User: The target is a DUF6841 domain-containing protein from Curtobacterium: MHDISHTTRPTAELTEWFFDDYLPAWTGAALRDDPAFIGAYWASPLWVGDDHGAATLMPDDNAVRQWAAGTFARLRDSGYARTEVLDRRVVAHTTNGGTVEVLWSRVRHDGTEIERLAVHFTVMRTQAGIRAVAIQALGTDASTL

The starting antibody Fv is: VH: QVQLQESGPGLVKPSETLSLTCTVSGFSHKGYFDHWVRQAPGKGLEWLGVIDSIEITFYNTPFTSRLTISVDTSKNQFSLKLSSVTAADTAVYYCARNPGQGFDHWGQGTLVTVSS VL: EIVLTQSPDFQSVTPKEKVTITCRASQSVRGSLHWYQQKPDQSPKLLIKHASGLLSGIPSRFSGSGSGTDFTLTINSLEAEDAATYYCQQSKSEPQTFGQGTKLEIK

Predicted starting complex, target first:
């Protein structure tokens, strides 16, 4: 069987964007306390949700930046050092978008765990490039998705 | 393959400083945590402390006044110094490295005996 | 400091039997509990991390379960090579701590 060496698969593109670009960039931005940087990866408007109350719409770039700043401050206060990816599932639904499910552990500088989250990203190719457009996070004790 | 190896004197006199180095070979993984763990003869495992990739350290409470963990990134090494040792510090000392949780990689361990 | 208490301290076992080792934490560690095997004169070997995540290369007869304060390591069909001391370890809170160990011997 001949390979298809010149065809880029949408799932591979999403996986590379998330794990080789977005996630290292997010960690760097968090450690530098640079929430403005996240706008290259998160869209506005952005839907965010968790187990607490109704989902929240971040309607513009300033709201997204402020939400990222709040997240970075909370993690800094908790001693955040890095994120360990425990499991992942990536599905391209179209050539222009899909979902990234990830289970990760946020780890302190002392090697202890801050929190473990199962996170679902809806990712779309926008006019500005590939962006997360919705993010849902669930606290968990699980070791796999 | 990542490999860790402890080195240093196997005998230290009481009141002196125990000094060990862990040399790491294999893939370099940014974001690793470097730990020291010890095991007294016939006893269980005791976590001593950690240094992260930006050189922030945390030490187990009984050791905060005596323990120093440091790293030399140019040599891919990290070190332990434990001052004012007594016979109670006789143990096998392990270095370990992990990316977050659970100690994936251990050195072989080195016995250090504190005796006159 | 979180104290981890393993049970039993020692067990003499027959090959092919199911073996269960428990670890109880003095306060919740959520899922930040890991299991190690240590054979005489060897360094510990990580078997399971995050309570139930079996590491690559570890035989499938090993499994882990639990969350919060009560955790279990199970060896579903014991092999002679499984004779060793087993430790649990928590990484929820500083200082990281180990259980006192469970020694398994073959009858």
């Amino acid at each position: 069987m001949h390979d298809i060496s010149h065809t880029t698969r949408p799932t591979a593109e999403l996986t590379e964007w998330f794990f080789d670009d977005y996630l290292p960039a997010w960690t760097g931005a968090a450690l530098r306390d640079d929430p403005a940087f996240i706008g290259a990866y998160w869209a506005s408007p952005l839907w965010v949700g968790d187990d607490h109350g109704a989902a929240t719409l971040m309607p513009d770039d300033n709201a997204v930046r402020q939400w990222a700043a709040g997240t970075f401050a909370r993690l800094r206060d908790s001693g955040y050092a890095r994120t360990e990816v425990l499991d992942r599932r990536v599905v391209a639904h179209t050539t222009n978008g899909g979902t990234v499910e990830v289970l990760w552990s946020r780890v302190r500088h002392d090697g202890t765990e801050i929190e473990r989250l199962a996170v679902h990203f809806t990712v779309m190719r926008t006019q500005a490039g590939i962006r997360a457009v919705a993010i849902q996070a669930l606290g968990t004790d699980a070791s796999t998705l | 393959q990542v490999q860790l190896q402890e080195s240093g004197p196997g005998l230290v006199k009481p009141s002196e400083t125990l000094s060990l180095t862990c040399t790491v070979s294999g893939f370099s993984h940014k974001g690793y945590f470097d730990h020291w763990v010890r095991q007294a003869p016939g006893k269980g495992l005791e976590w001593l402390g950690v240094i992260d990739s930006i050189e922030i350290t945390f030490y187990n409470t009984p050791f905060t006044s005596r323990l120093t963990i440091s790293v030399d990134t140019s040599k891919n090494q990290f070190s332990l110094k434990l001052s004012s040792v007594t016979a109670a510090d006789t143990a096998v000392y392990y270095c370990a490295r992990n990316p977050g949780q659970g100690f994936d990689h251990w050195g072989q361990g080195t016995l250090v005996t504190v005796s006159s | 400091e979180i104290v981890l208490t393993q049970s039993p301290d020692f067990q003499s076992v027959t090959p092919k039997e199911k073996v269960t080792i428990t670890c109880r934490a003095s306060q919740s560690v959520r899922g930040s509990l890991h299991w190690y095997q240590q054979k005489p004169d060897q360094s510990p070997k990580l078997l399971i991390k995050h309570a139930s995540g079996l590491l690559s290369g570890i035989p499938s007869r090993f499994s882990g379960s639990g969350s919060g304060t009560d955790f279990t390591l199970t060896i579903n069909s014991l092999e002679a090579e499984d004779a060793a001391t087993y430790y649990c370890q928590q990484s929820k809170s500083e200082p990281q701590t180990f259980g006192q160990g469970t020694k398994l011997e073959i009858k």

Where do they meet?

Expert: The structures and binding outcomes here are predictions, with no affinity measurements behind them. Numbering is sequential along each chain.

The heavy chain covers target A81, R82, V107 and the H109–G111 loop. The light chain reaches that loop too, and makes polar contacts with target E84, E113, R116, D141 and S143. Each round is compared with the template, the best design so far.

User: What do heavy G100Y in CDR-H3 and light H50L in CDR-L2 do?

Expert: Predicted binding is reduced. Heavy G100 lies near target R82 and E84, where tyrosine may not fit, and leucine cannot keep light H50's hydrogen bond to target R116. The variant has no reliable pose, and either swap could be responsible.

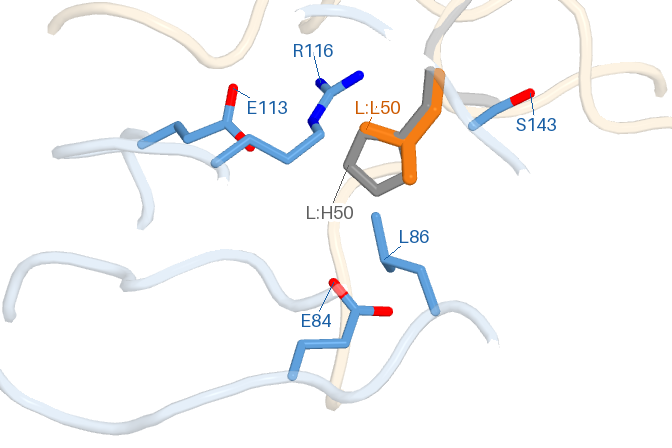
Light H50L overlaid on the template's pose, old side chain gray and new orange, with target E84, L86 and R116 in blue. The close-ups each come from a single predicted structure, whose polar contacts are dashed; the description keeps to bonds found in a majority of the models.

User: And light R30Y in CDR-L1?

Expert: It gives a predicted loss. The arginine only grazes target D141, but may supply a charge attraction that tyrosine lacks. Where the tyrosine sits is uncertain.

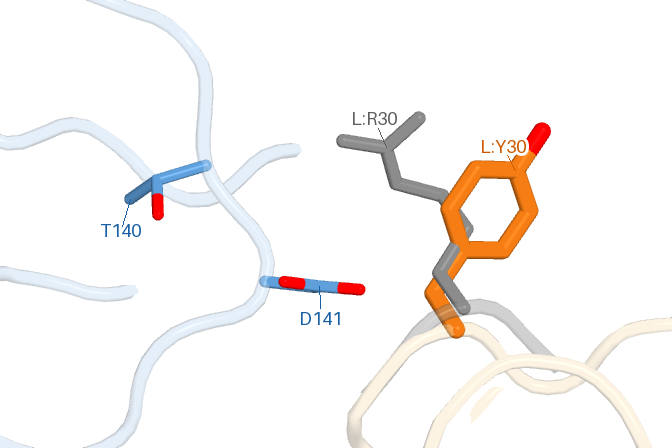
Light R30Y beside target T140 and D141.

User: What about heavy F33L in CDR-H1?

Expert: The modelled interaction gets weaker. The ring rests against target A81, R82, V107, H109 and G111. Leucine probably covers that patch less fully, though its contacts are unresolved.

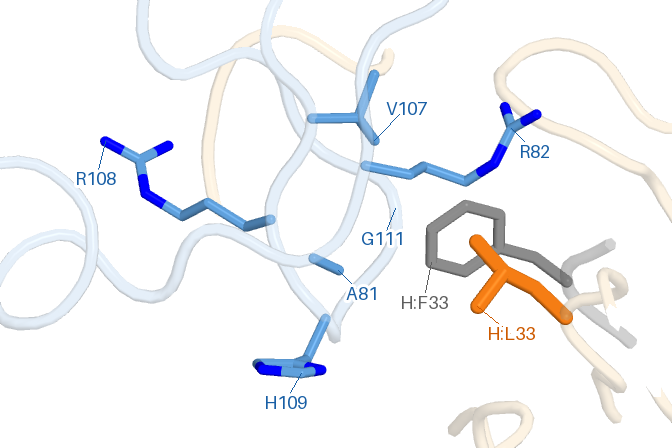
Heavy F33L with target A81, R82, V107 and H109.

User: Heavy P99G in CDR-H3?

Expert: The predicted effect is negative. The proline's backbone hydrogen-bonds to target R82. Glycine could do likewise but may loosen the loop; there is no dependable pose to check.

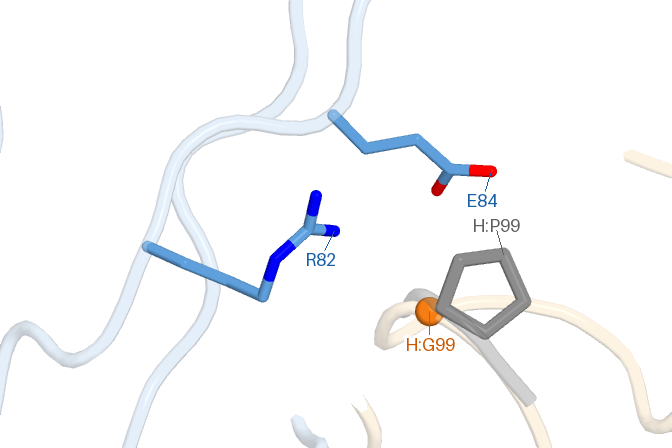
Heavy P99G on the template's pose, near target R82 and E84.

User: How does heavy F33L fare with heavy G100H?

Expert: The pair is less likely to bind, by the model, and cannot be placed confidently. It removes the ring from target V107 and H109 while adding bulk near target E84, where space may be tight.

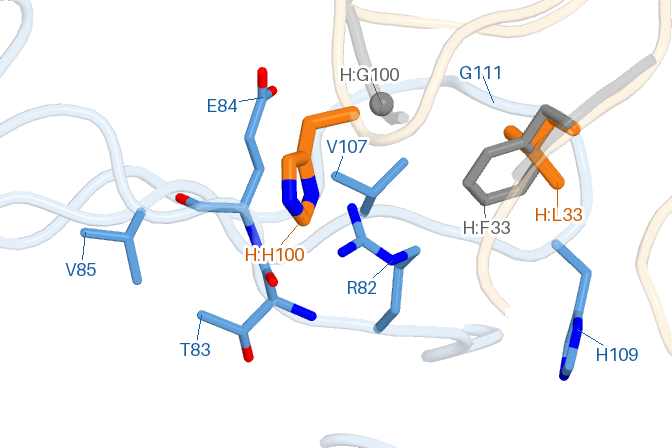
Heavy F33L and G100H on the template's pose, with target R82, E84, V107 and H109.

User: Heavy D52I in CDR-H2 with light S32I in CDR-L1?

Expert: Predicted binding is reduced. Heavy D52 hydrogen-bonds to target H109, and light S32 to target E113. The new arrangement is unclear, but isoleucine's side chain can make neither bond.

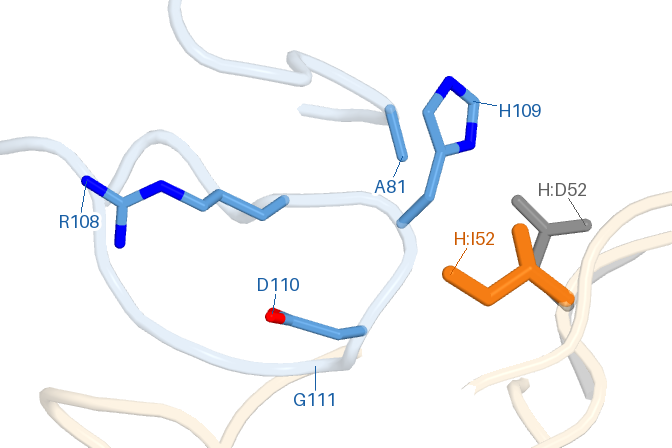
Heavy D52I on the template's pose, near target H109 and D110.

User: What does heavy F58Y in CDR-H2 do?

Expert: The result is a predicted loss. Phenylalanine lies against target H109 and D110, and tyrosine adds only a hydroxyl. With no trustworthy pose, the contacts don't explain this.

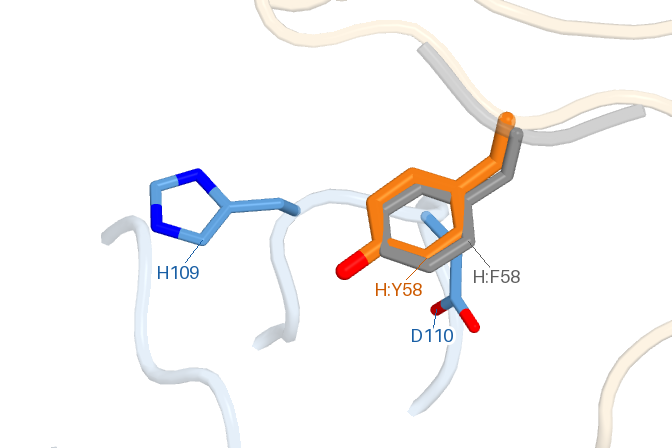
Heavy F58Y beside target H109 and D110.

User: Light S93Q in CDR-L3?

Expert: The modelled interaction weakens. Serine just brushes target T112. The longer glutamine may be harder to accommodate, although its placement is uncertain.

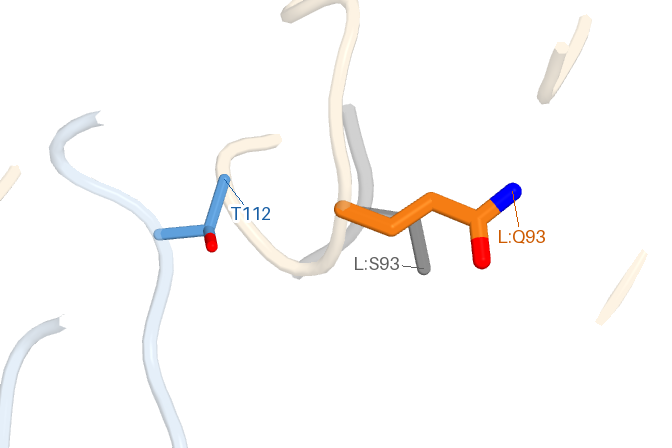
Light S93Q next to target T112.

User: And heavy F33L with heavy Q101S in CDR-H3?

Expert: Their predicted effect is negative. Heavy Q101 hydrogen-bonds to the target G111 backbone and leans on target E113. Serine may fall short of both, but the pose is unreliable, and heavy F33L is already unfavorable alone.

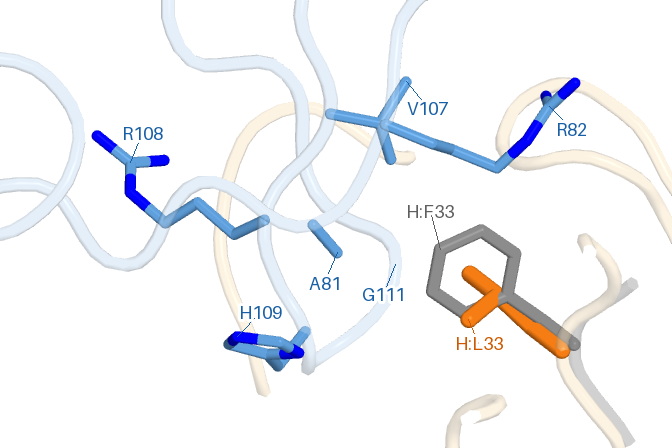
Heavy F33L on the template's pose, with target R82, V107 and H109.

User: What about light E94S in CDR-L3?

Expert: Predicted binding is greatly improved, and this becomes the template. Glutamate presses against target D110, whereas serine only skims D110 and T112, probably relieving repulsion between two acids. Light Q96 also gains a hydrogen bond to the target G111 backbone, while light H50 loses its bond to target R116.

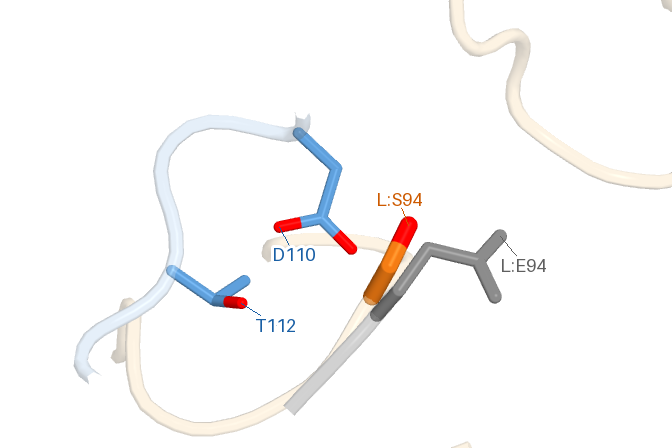
Light E94S with target D110 and T112.

User: Heavy F33D with light R30N?

Expert: That is a large predicted loss. Aspartate forms a salt bridge with target R82 but gives up the ring's broad contact. Light R30 has a salt bridge to target D141 in this template, which asparagine reduces to simple contact. Heavy Q101 and light Q96 also lose their bonds to the target G111 backbone. Either swap may contribute.

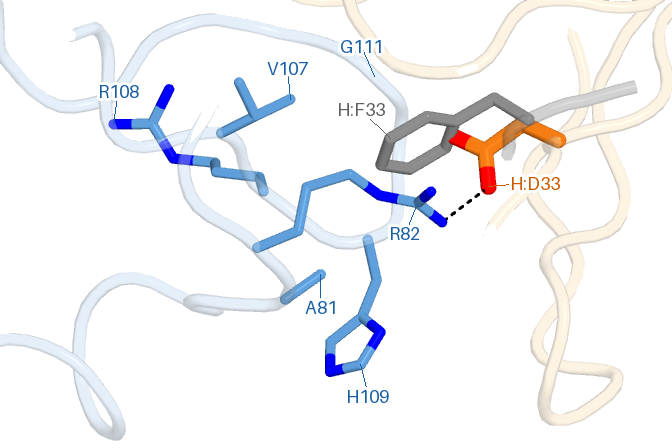
Heavy F33D among target A81, R82, V107 and H109.

User: Heavy I54L in CDR-H2 with light R30K?

Expert: The modelled interaction gets stronger, so both swaps join the template. Yet leucine touches target H109 less than isoleucine does, and lysine trades the salt bridge with target D141 for a glancing contact. Heavy P99 newly meets target E84, but the contacts don't clearly explain the gain.

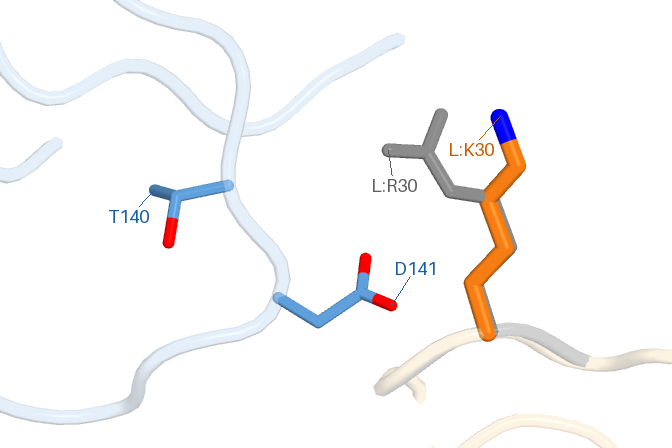
Light R30K beside target T140 and D141.

User: How about heavy G31Y in CDR-H1 and light G53I in CDR-L2?

Expert: They bring a predicted gain, and both are carried forward. The glycines make backbone hydrogen bonds to target R82 and S143, respectively. In their place, tyrosine lies against target R82 and helix residues T27 and L31, and isoleucine against target S143. Burying more surface may help, though neither swap is isolated.

Heavy Q101 also shifts from target G111 and E113 to hydrogen-bond with target E84 and S105, and light S32 adds a bond to target R116.

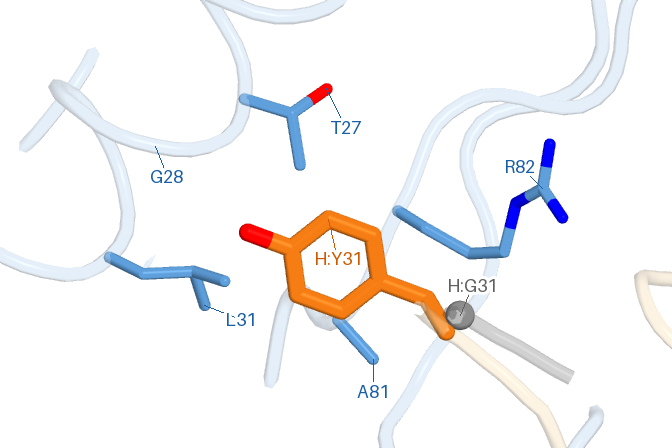
Heavy G31Y with target T27, L31 and R82.

User: Light H50I with light S94H?

Expert: This variant is far less likely to bind, by the model. In the template, light H50 hydrogen-bonds to target E84 and R116 and, through its backbone, to S143. Isoleucine only rests on target L86 and S143, and light G31 and S32 lose their bonds to target R116 too. Light H94, like serine, skims target D110 and T112, so the disrupted polar network is the likelier cause.

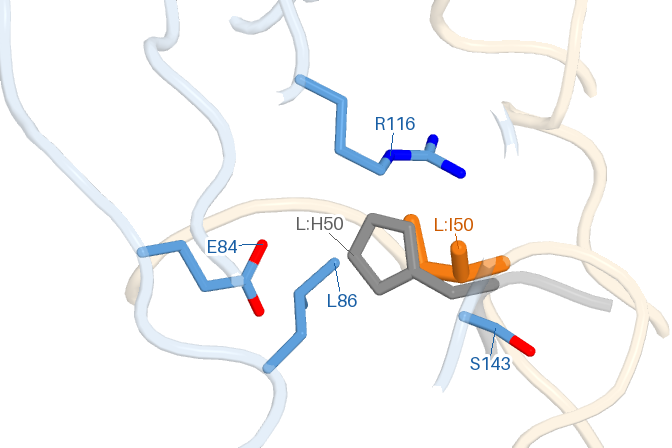
Light H50I among target E84, L86, R116 and S143.

User: Heavy Y31D with light H50M?

Expert: Predicted binding is sharply reduced. Aspartate keeps contact with target R82 but loses the helix residues that tyrosine reaches. Methionine touches target L86 and R116 without histidine's hydrogen bonds. Both changes plausibly matter.

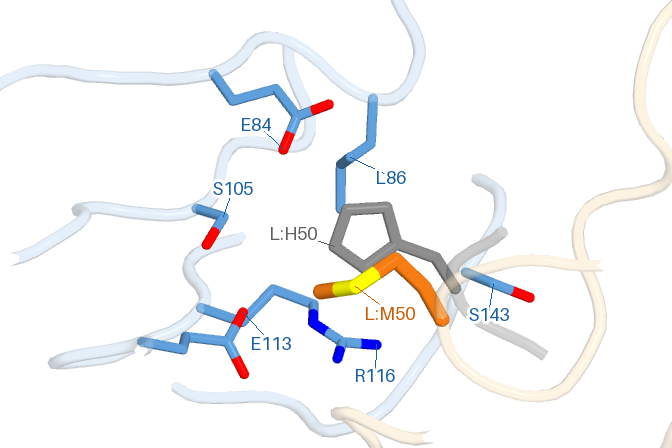
Light H50M with target E84, L86 and R116.

User: Light G31D in CDR-L1 with light S93R?

Expert: The predicted effect is strongly negative. Light G31's backbone bonds to target R116, and light S93 sits at the edge of target T112. Larger, charged residues may crowd these spots, or aspartate may repel target D141, but no reliable pose settles it.

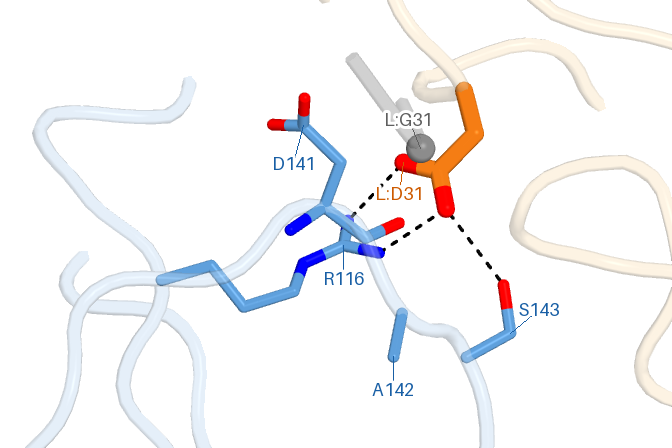
Light G31D near target R116, D141 and S143.

User: Which design ranks highest?

Expert: The template carrying heavy G31Y and I54L with light R30K, G53I and E94S. Its predicted binding is much improved over the start, and its interface is modelled confidently.

Its sequence is: VH: QVQLQESGPGLVKPSETLSLTCTVSGFSHKYYFDHWVRQAPGKGLEWLGVIDSLEITFYNTPFTSRLTISVDTSKNQFSLKLSSVTAADTAVYYCARNPGQGFDHWGQGTLVTVSS VL: EIVLTQSPDFQSVTPKEKVTITCRASQSVKGSLHWYQQKPDQSPKLLIKHASILLSGIPSRFSGSGSGTDFTLTINSLEAEDAATYYCQQSKSSPQTFGQGTKLEIK

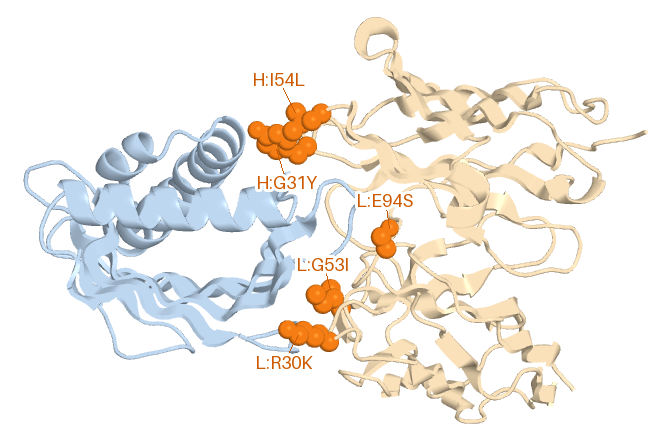
The final complex, target pale blue and binder pale orange, with side chains that differ from the start as orange spheres.

User: What does this target want from a binder?

Expert: The predictions favor phenylalanine at heavy 33, over target R82, V107 and H109, and at heavy 58, beside target H109 and D110. They prefer proline at heavy 99 and small, neutral serines at light 93 and 94. Removing the acid at light 94, next to target D110, is the clearest single predicted gain.

Paired swaps give less certain support to hydrogen-bonding side chains: heavy D52 for target H109, heavy Q101 for target E84 and S105, light H50 for target E84 and R116, and light S32 for target E113 and R116. They also favor heavy Y31 against the target helix, together with light I53 against target S143.

The predictions argue against removing the positive charge at light 30 or the ring at heavy 33. More tentatively, they disfavor hydrophobic replacements for light H50 and added bulk at heavy G100 or light G31.